Interviewer: The target is acyl carrier protein from Nostoc: MELENLQIDSTLKISEVLKTKVTVAEIQAWLISYLASALEIASDEIDVTLPLHSYGLDSSAAVSLTGDLGDFLECQLEPDLLIDYPTIEALAQHLGDIEEITL

The starting binder is: HLSVDEQIRILARQVDEVVNDPRLSLKEKLRALRRIARKLLRLYERNEATLSRATFNRMLRAAQKIRRAKIRVRARMIAAIARGESLNQ

This is the structural model for those sequences.
């Protein structure tokens, strides 16, 4: 049935406004700050092209990082994501390209 | 039974209460804003067939308020981490 009031897609519009897209730059800033804080070093000492494990982060820290990042992004992240995207640069780019954020 | 417009006003007020509550951590604020968003979406879905344009526009403005609040909370989370503060603040 076609509605004269043209409200066919209004559910999508409300849900689309409620979704917030976090940019690659925001994710990268979060990761830099998180890693710098965890390592107790200055943020400018973080190289976004180096693998996270090269900073000495163990598997427990990787789980904590992905859990906390998931809270920031409002989605569930599996720690094995760091296997495929092991640098800040790669991880931030991958997550910033995802258009779906769970409500 | 509250009207849809009254329920929208209650949800919008809850956004202000969450954002301004000093007892909530930033992470708790983000979770609370997500719960308010779900309530607003369910309110829309239950009433979709009967909404006036004016009521729909009020829902849209409430949704935009939630969106802006979440953006501000995320910005505060990044700033808190950069200052070496706990995410529980």
């Amino acid at each position: 049935m076609e509605l004269e009031n043209l409200q066919i897609d209004s559910t999508l519009k409300i849900s689309e406004v409620l979704k917030t897209k976090v940019t690659v730059a925001e994710i990268q800033a979060w990761l830099i700050s998180y890693l710098a804080s965890a390592l107790e070093i200055a943020s400018d000492e973080i190289d976004v092209t180096l693998p996270l494990h090269s900073y000495g982060l163990d598997s427990s820290a990787a789980v904590s990082l992905t859990g906390d990042l998931g809270d920031f992004l409002e989605c569930q992240l599996e720690p094995d994501l760091l296997i495929d995207y092991p640098t800040i640069e790669a991880l931030a780019q991958h997550l910033g390209d995802i258009e779906e954020i769970t409500l | 039974h509250l009207s849809v417009d009254e329920q929208i006003r209650i949800l919008a007020r809850q956004v202000d209460e969450v954002v301004n509550d000093p007892r909530l951590s930033l992470k708790e604020k983000l979770r609370a804003l997500r719960r308010i968003a779900r309530k607003l979406l369910r309110l829309y879905e239950r009433n979709e067939a009967t909404l006036s344009r004016a009521t729909f526009n009020r829902m849209l403005r409430a949704a935009q308020k939630i969106r802006r609040a979440k953006i501000r909370v995320r910005a505060r989370m990044i700033a808190a981490i950069a200052r070496g503060e706990s995410l529980n603040q």

Designer: Every structure and outcome here is a computed prediction, with no binding measurement behind it.

Interviewer: The first trial is p.Ile81Leu, on the binder's third helix, where isoleucine rests against target Trp30, Ser33 and Tyr34. Would this variant lose grip?

Designer: No, its grip is predicted to tighten, and it becomes the working design. Leucine meets the same residues, so its different branching may simply fit that largely aromatic patch better.

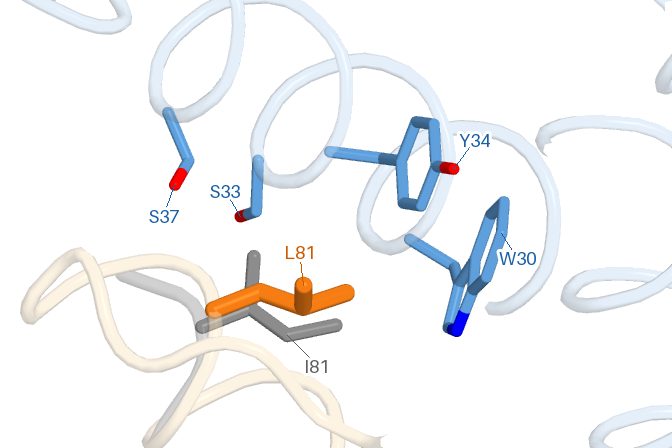
Binder p.Ile81Leu near target Trp30, Ser33 and Tyr34, with the old side chain gray, the new one orange and target residues blue. Only one of the repeated predictions is pictured each time, with dashes for its possible hydrogen bonds; only those that persist from model to model count as bonds in the text.

Interviewer: Next come p.Leu30Val, in helix 2, and p.Phe56His, in helix 3. The leucine touches target Phe72 and Glu74, the phenylalanine target Ile14. Does the pair compromise binding?

Designer: Yes, severely, in the prediction. Valine keeps only Glu74, and histidine leaves Ile14 to graze target Ser10 and Leu12. Both give up hydrophobic contact, so either could be responsible.

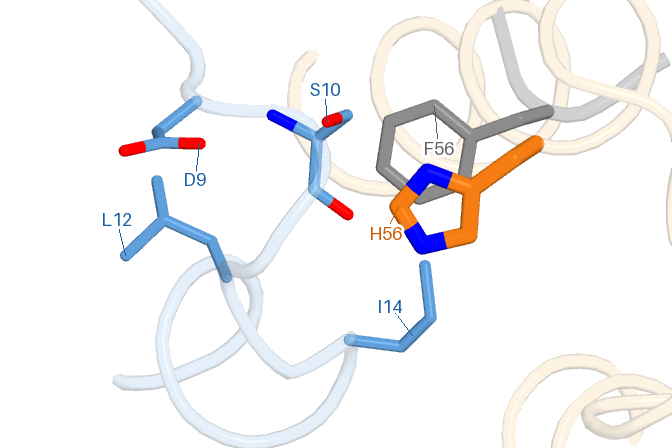
Binder p.Phe56His near target Ser10, Leu12 and Ile14.

Interviewer: Take p.Phe56Tyr alone, at that same contact with target Ile14. Is the effect on affinity positive, negative or null?

Designer: About null, as computed, so phenylalanine stays. Tyrosine holds Ile14 and also reaches target Ser10. Its six-membered ring probably does the same packing job.

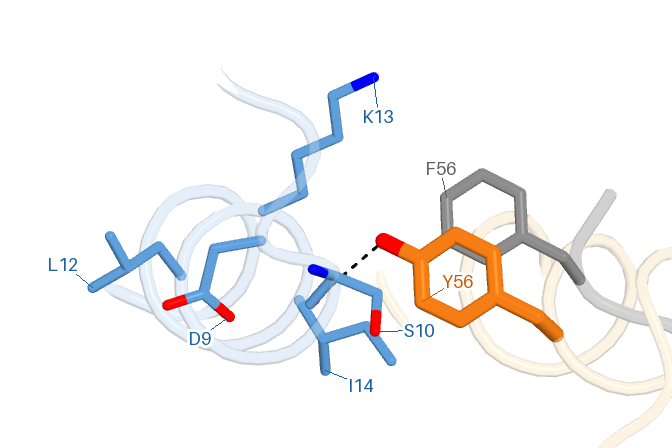
Binder p.Phe56Tyr near target Ser10, Leu12 and Ile14.

Interviewer: Now p.Leu81Val, p.Ala82Val and p.Glu85Pro. The leucine lies against target Trp30, Ser33 and Tyr34, the neighbouring alanine brushes Ser33, and the glutamate, in a loop, has no lasting target contact. Is this a stronger or weaker candidate?

Designer: Weaker, by prediction, and none is kept. Binder Val81 retains its partners and adds a backbone hydrogen bond to target Ser37, while binder Val82 settles against target Ser33, so these contacts don't explain the decline. Valines may destabilize the helix, or proline may constrain the loop.

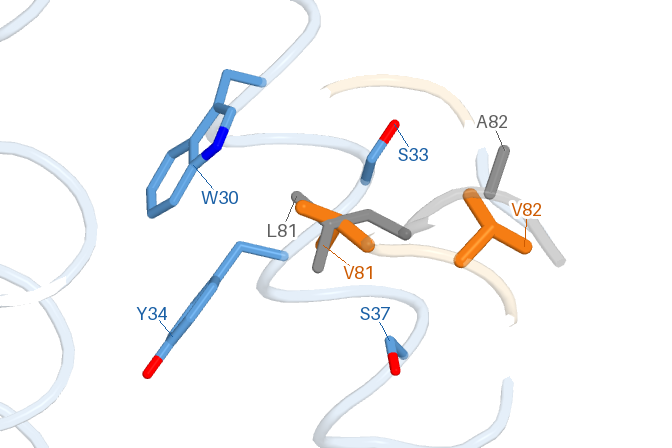
Binder p.Leu81Val and p.Ala82Val near target Trp30, Ser33, Tyr34 and Ser37.

Interviewer: Consider p.Leu40Met with p.Lys70Arg. The leucine, on helix 2, contacts target Ile14. The lysine, on helix 3, touches target Thr20 and forms a salt bridge with target Glu74. Would these disrupt binding?

Designer: No, they enhance predicted binding, and both join the working design. Methionine lies against target Leu18, while arginine keeps the salt bridge and hydrogen-bonds to Leu18's backbone. Holding that residue from both helices may help, though the trial doesn't separate the substitutions.

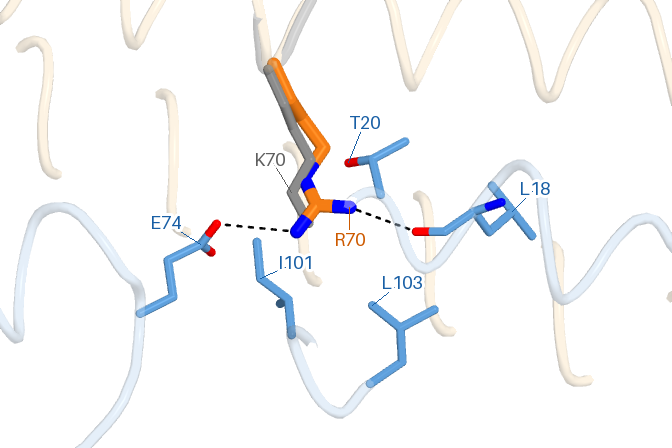
Binder p.Lys70Arg near target Leu18, Thr20 and Glu74.

Interviewer: With p.Leu60His, a helix 3 leucine touching target Ile14 becomes polar. Would the binder's grip loosen?

Designer: No, the modelled grip stays about the same, and leucine is retained. Histidine contacts target Ile14 and Val17, so its ring apparently supplies enough packing here.

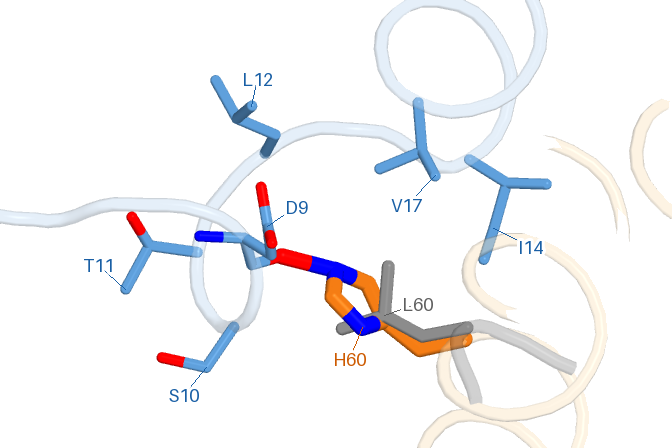
Binder p.Leu60His near target Leu12, Ile14 and Val17.

Interviewer: Then p.Glu28Arg reverses a charge on helix 2, where glutamate has no persistent target contact. Does that compromise binding?

Designer: No, it is predicted to roughly match the working design, which stays unchanged. Arginine finds no steady partner either, probably because this position lies away from the target.

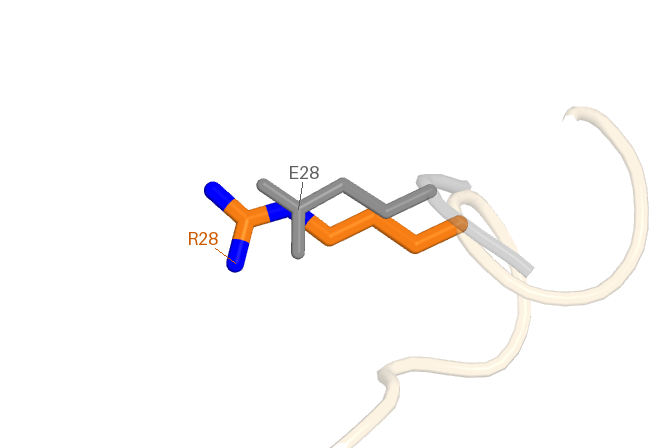
Binder p.Glu28Arg, with no target residue close enough to draw.

Interviewer: In p.Ile78Trp, the original helix 3 residue nestles among target Glu26, Ala29, Trp30 and Phe72. Is the effect positive, negative or null?

Designer: Strongly negative for computed affinity, so isoleucine stays. Tryptophan touches the same residues, which leaves the cause unclear. Its bulky ring may fit poorly in a space that suits isoleucine.

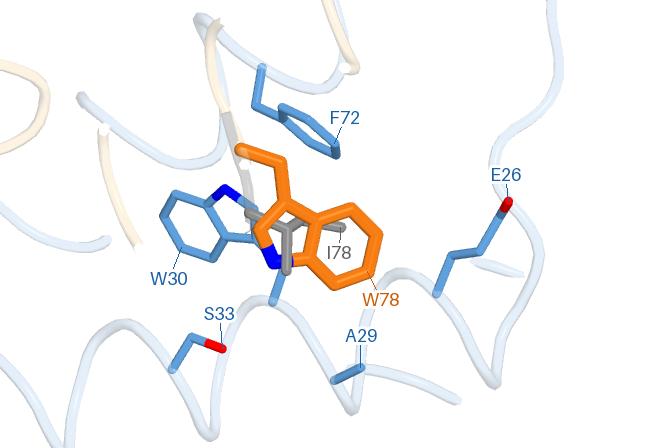
Binder p.Ile78Trp near target Glu26, Ala29, Trp30 and Phe72.

Interviewer: What about p.Arg34Asn with p.Leu81Arg? The helix 2 arginine leans on target Glu74 and hydrogen-bonds to the backbones of target Glu74 and Thr102. The leucine covers target Trp30, Ser33 and Tyr34. Stronger or weaker?

Designer: Far weaker, the prediction suggests, and both are dropped. No reliable bound arrangement emerges, so I can't describe new contacts. Asparagine may be too short for those hydrogen bonds, and a charge may be costly where leucine packs.

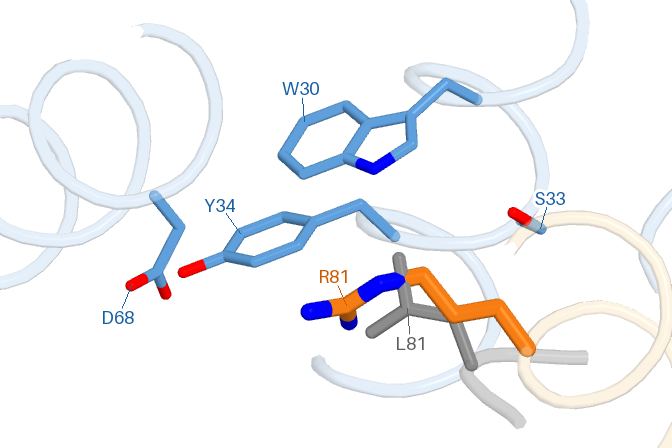
Binder p.Leu81Arg with target Trp30, Ser33, Tyr34 and Asp68.

Interviewer: Would p.Ile78Asn, replacing the isoleucine among target Glu26, Ala29, Trp30 and Phe72, disrupt binding?

Designer: Yes, modelled binding is badly disrupted, and isoleucine again stays. Asparagine keeps the aromatic partners but loses Glu26 and Ala29. Taken with tryptophan, this suggests the site favors a nonpolar side chain of moderate size.

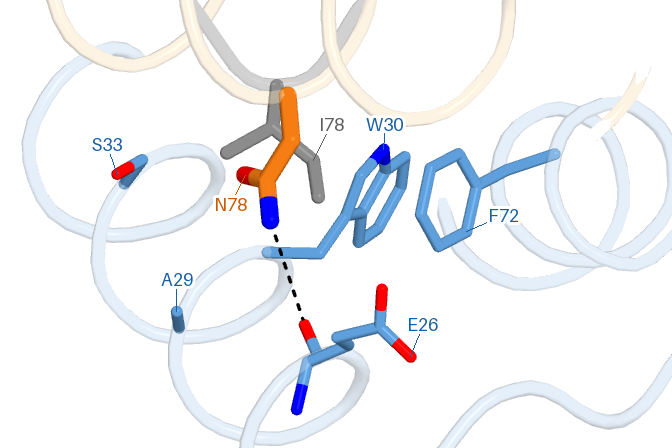
Binder p.Ile78Asn near target Glu26, Ala29, Trp30 and Phe72.

Interviewer: Now p.Leu30Phe, p.Ala63Leu and p.Arg70Gly. The leucine meets target Phe72 and Glu74, the helix 3 alanine faces target Val17 and Leu18, and the arginine links Leu18's backbone with Glu74. Would the variant lose grip?

Designer: Yes, its expected grip loosens greatly, and it is set aside. Its placement is too uncertain to read contacts from. The larger side chains might crowd the interface, while glycine removes arginine's polar bonds and could weaken the helix.

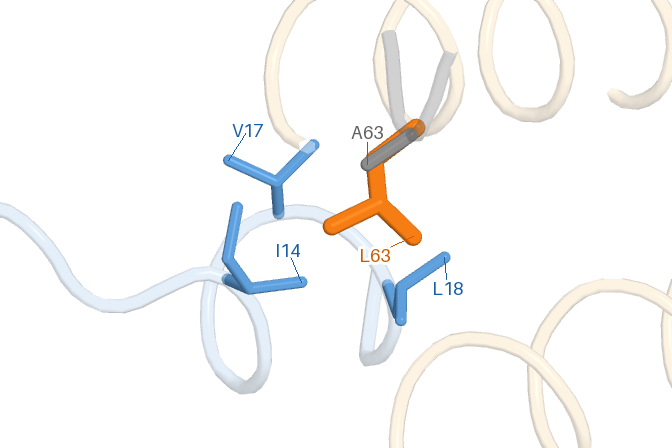
Binder p.Ala63Leu, with the variant laid onto the earlier design's pose, near target Ile14, Val17 and Leu18.

Interviewer: Next are p.Met40Arg and p.Arg67Lys. The methionine touches target Leu18, and the helix 3 arginine lies along target Val17 and Thr20. Do they compromise binding?

Designer: Yes, heavily, as predicted, so neither carries forward. The complex can't be modelled with confidence. A charge against hydrophobic Leu18 is a plausible cause, but the lysine could also contribute.

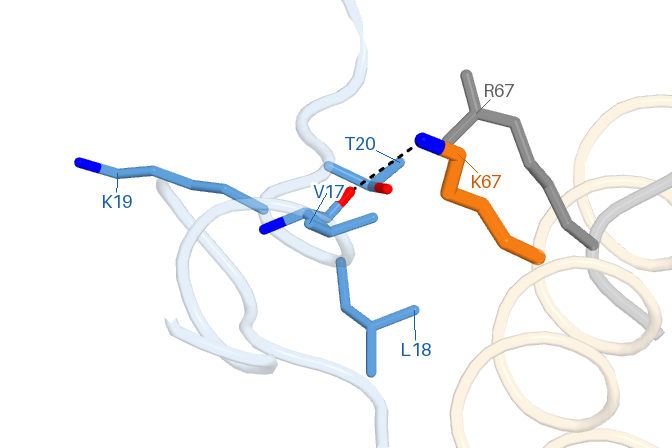
Binder p.Arg67Lys with target Val17, Leu18, Lys19 and Thr20.

Interviewer: Suppose p.Phe56Tyr and p.Leu60His come with p.Arg70Lys. The phenylalanine and leucine share target Ile14, and the arginine bonds to target Glu74 and the backbone of target Leu18. Positive, negative or null?

Designer: Essentially null for predicted affinity, so the working design stands. Tyrosine and histidine both hold Ile14, and histidine hydrogen-bonds to the backbone of target Leu12. Lysine keeps the salt bridge but lacks the bond to Leu18, so gain and loss may cancel.

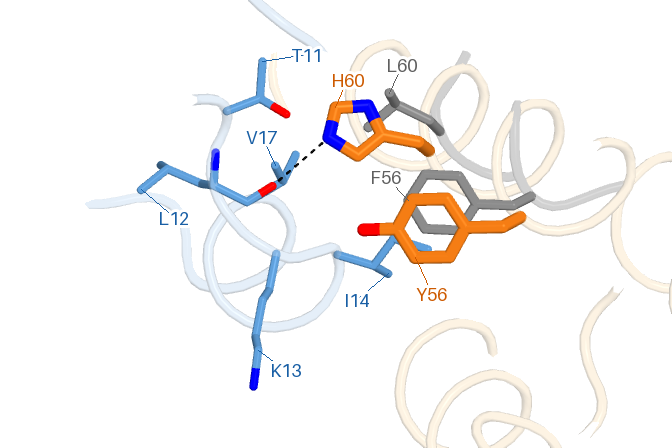
Binder p.Leu60His and p.Phe56Tyr near target Thr11, Leu12, Ile14 and Val17.

Interviewer: And p.Phe56Tyr and p.Leu60His, again at target Ile14, with p.Ala79Glu, at a helix 3 alanine lacking steady target contact? Stronger or weaker?

Designer: Stronger, by prediction, and all three enter the working design. Both rings contact Ile14, histidine bonds to target Leu12's backbone, and glutamate finds no stable partner. That hydrogen bond may pay off with binder Arg70 retained, or glutamate may act indirectly, perhaps by stabilizing its arginine-rich helix. No single substitution can take the credit.

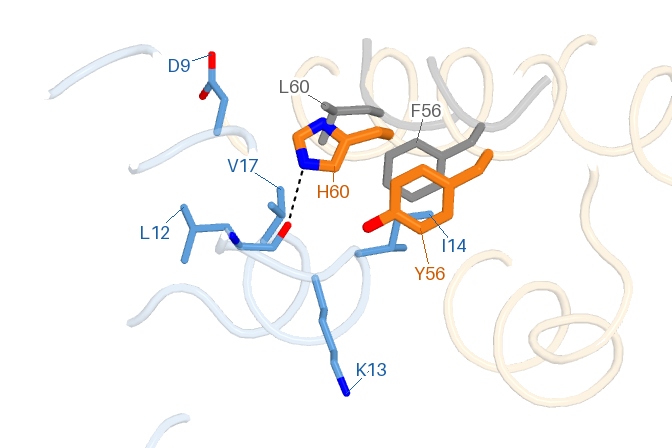
Binder p.Leu60His and p.Phe56Tyr near target Asp9, Leu12, Ile14 and Val17.

Interviewer: Take p.Tyr56Phe with p.Arg74Ala. The tyrosine touches target Ile14. The helix 3 arginine lies across target Val22 and Phe72 and forms a salt bridge with target Glu26. Would binding be disrupted?

Designer: Yes, computed binding falls sharply, and neither is kept. Phenylalanine still meets Ile14, but alanine only skims Phe72. Since the two aromatics look interchangeable in an earlier trial, losing arginine's reach and charge is the likelier cause.

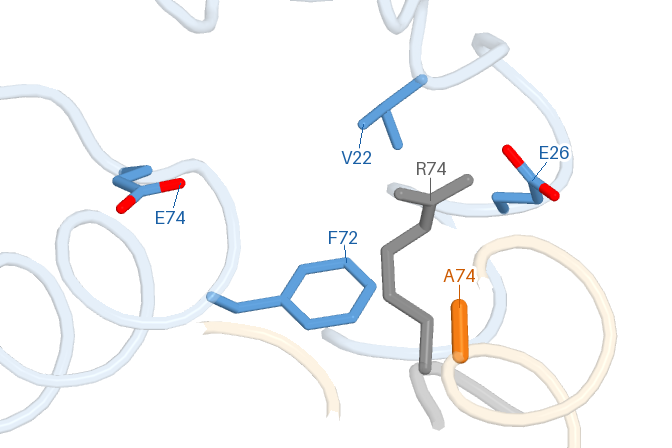
Binder p.Arg74Ala near target Val22, Glu26 and Phe72.

Interviewer: In p.Arg34Pro, the outgoing arginine rests on target Glu74 and hydrogen-bonds to target Thr102's backbone. Would the binder lose grip?

Designer: Yes, its predicted grip loosens, so arginine stays. Proline touches Glu74 but lacks the hydrogen bond. Nearby, binder Lys27 switches its salt bridge from target Asp71 to Asp68, and binder Leu30 loses target Glu74, hinting that proline distorts helix 2.

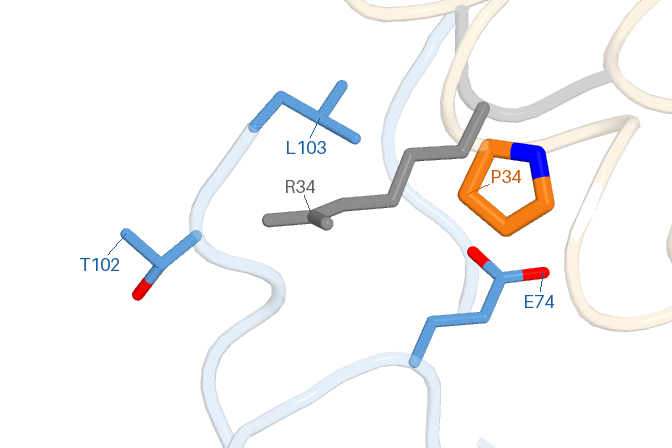
Binder p.Arg34Pro near target Glu74, Thr102 and Leu103.

Interviewer: Which design ranks best overall?

Designer: The one carrying p.Leu40Met, p.Phe56Tyr, p.Leu60His, p.Lys70Arg, p.Ala79Glu and p.Ile81Leu. It is predicted to bind far better than the start, with a confidently modelled interface: HLSVDEQIRILARQVDEVVNDPRLSLKEKLRALRRIARKMLRLYERNEATLSRATYNRMHRAAQKIRRARIRVRARMIEALARGESLNQ

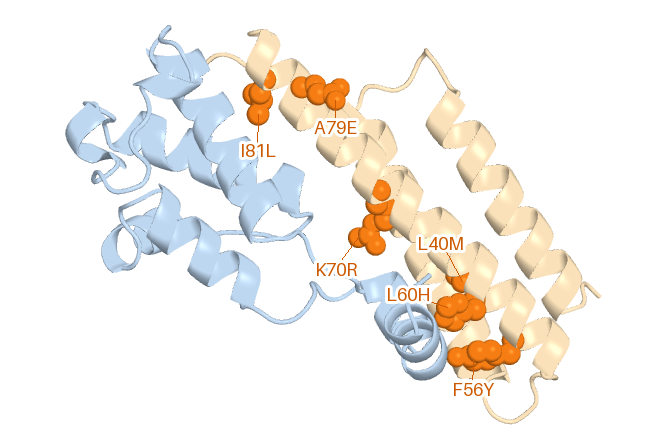
The whole final complex, with the target pale blue, the binder pale orange and side chains that differ from the start as orange spheres.

Interviewer: What does this target want from a binder?

Designer: The predictions favor covering two hydrophobic patches. Around target Trp30, Tyr34 and Phe72, they prefer medium-sized aliphatic side chains, namely binder Ile78 and Leu81. Around target Ile14, Val17 and Leu18, the favored binder offers a six-membered aromatic ring at 56, Met40 and a small Ala63, though the evidence for the latter two comes from combined substitutions.

Polar anchors accompany that packing. Binder Arg74 pairs with target Glu26 and binder Arg70 with target Glu74, while binder Arg34, His60 and Arg70 reach the target backbone at Thr102, Leu12 and Leu18, respectively.

The predictions argue against a very bulky or polar residue at binder position 78 and proline at 34. Less certainly, since these changes come with others, they disfavor positive charge at 40 or 81, histidine at 56, and cutting back the long basic side chains at 70 and 74.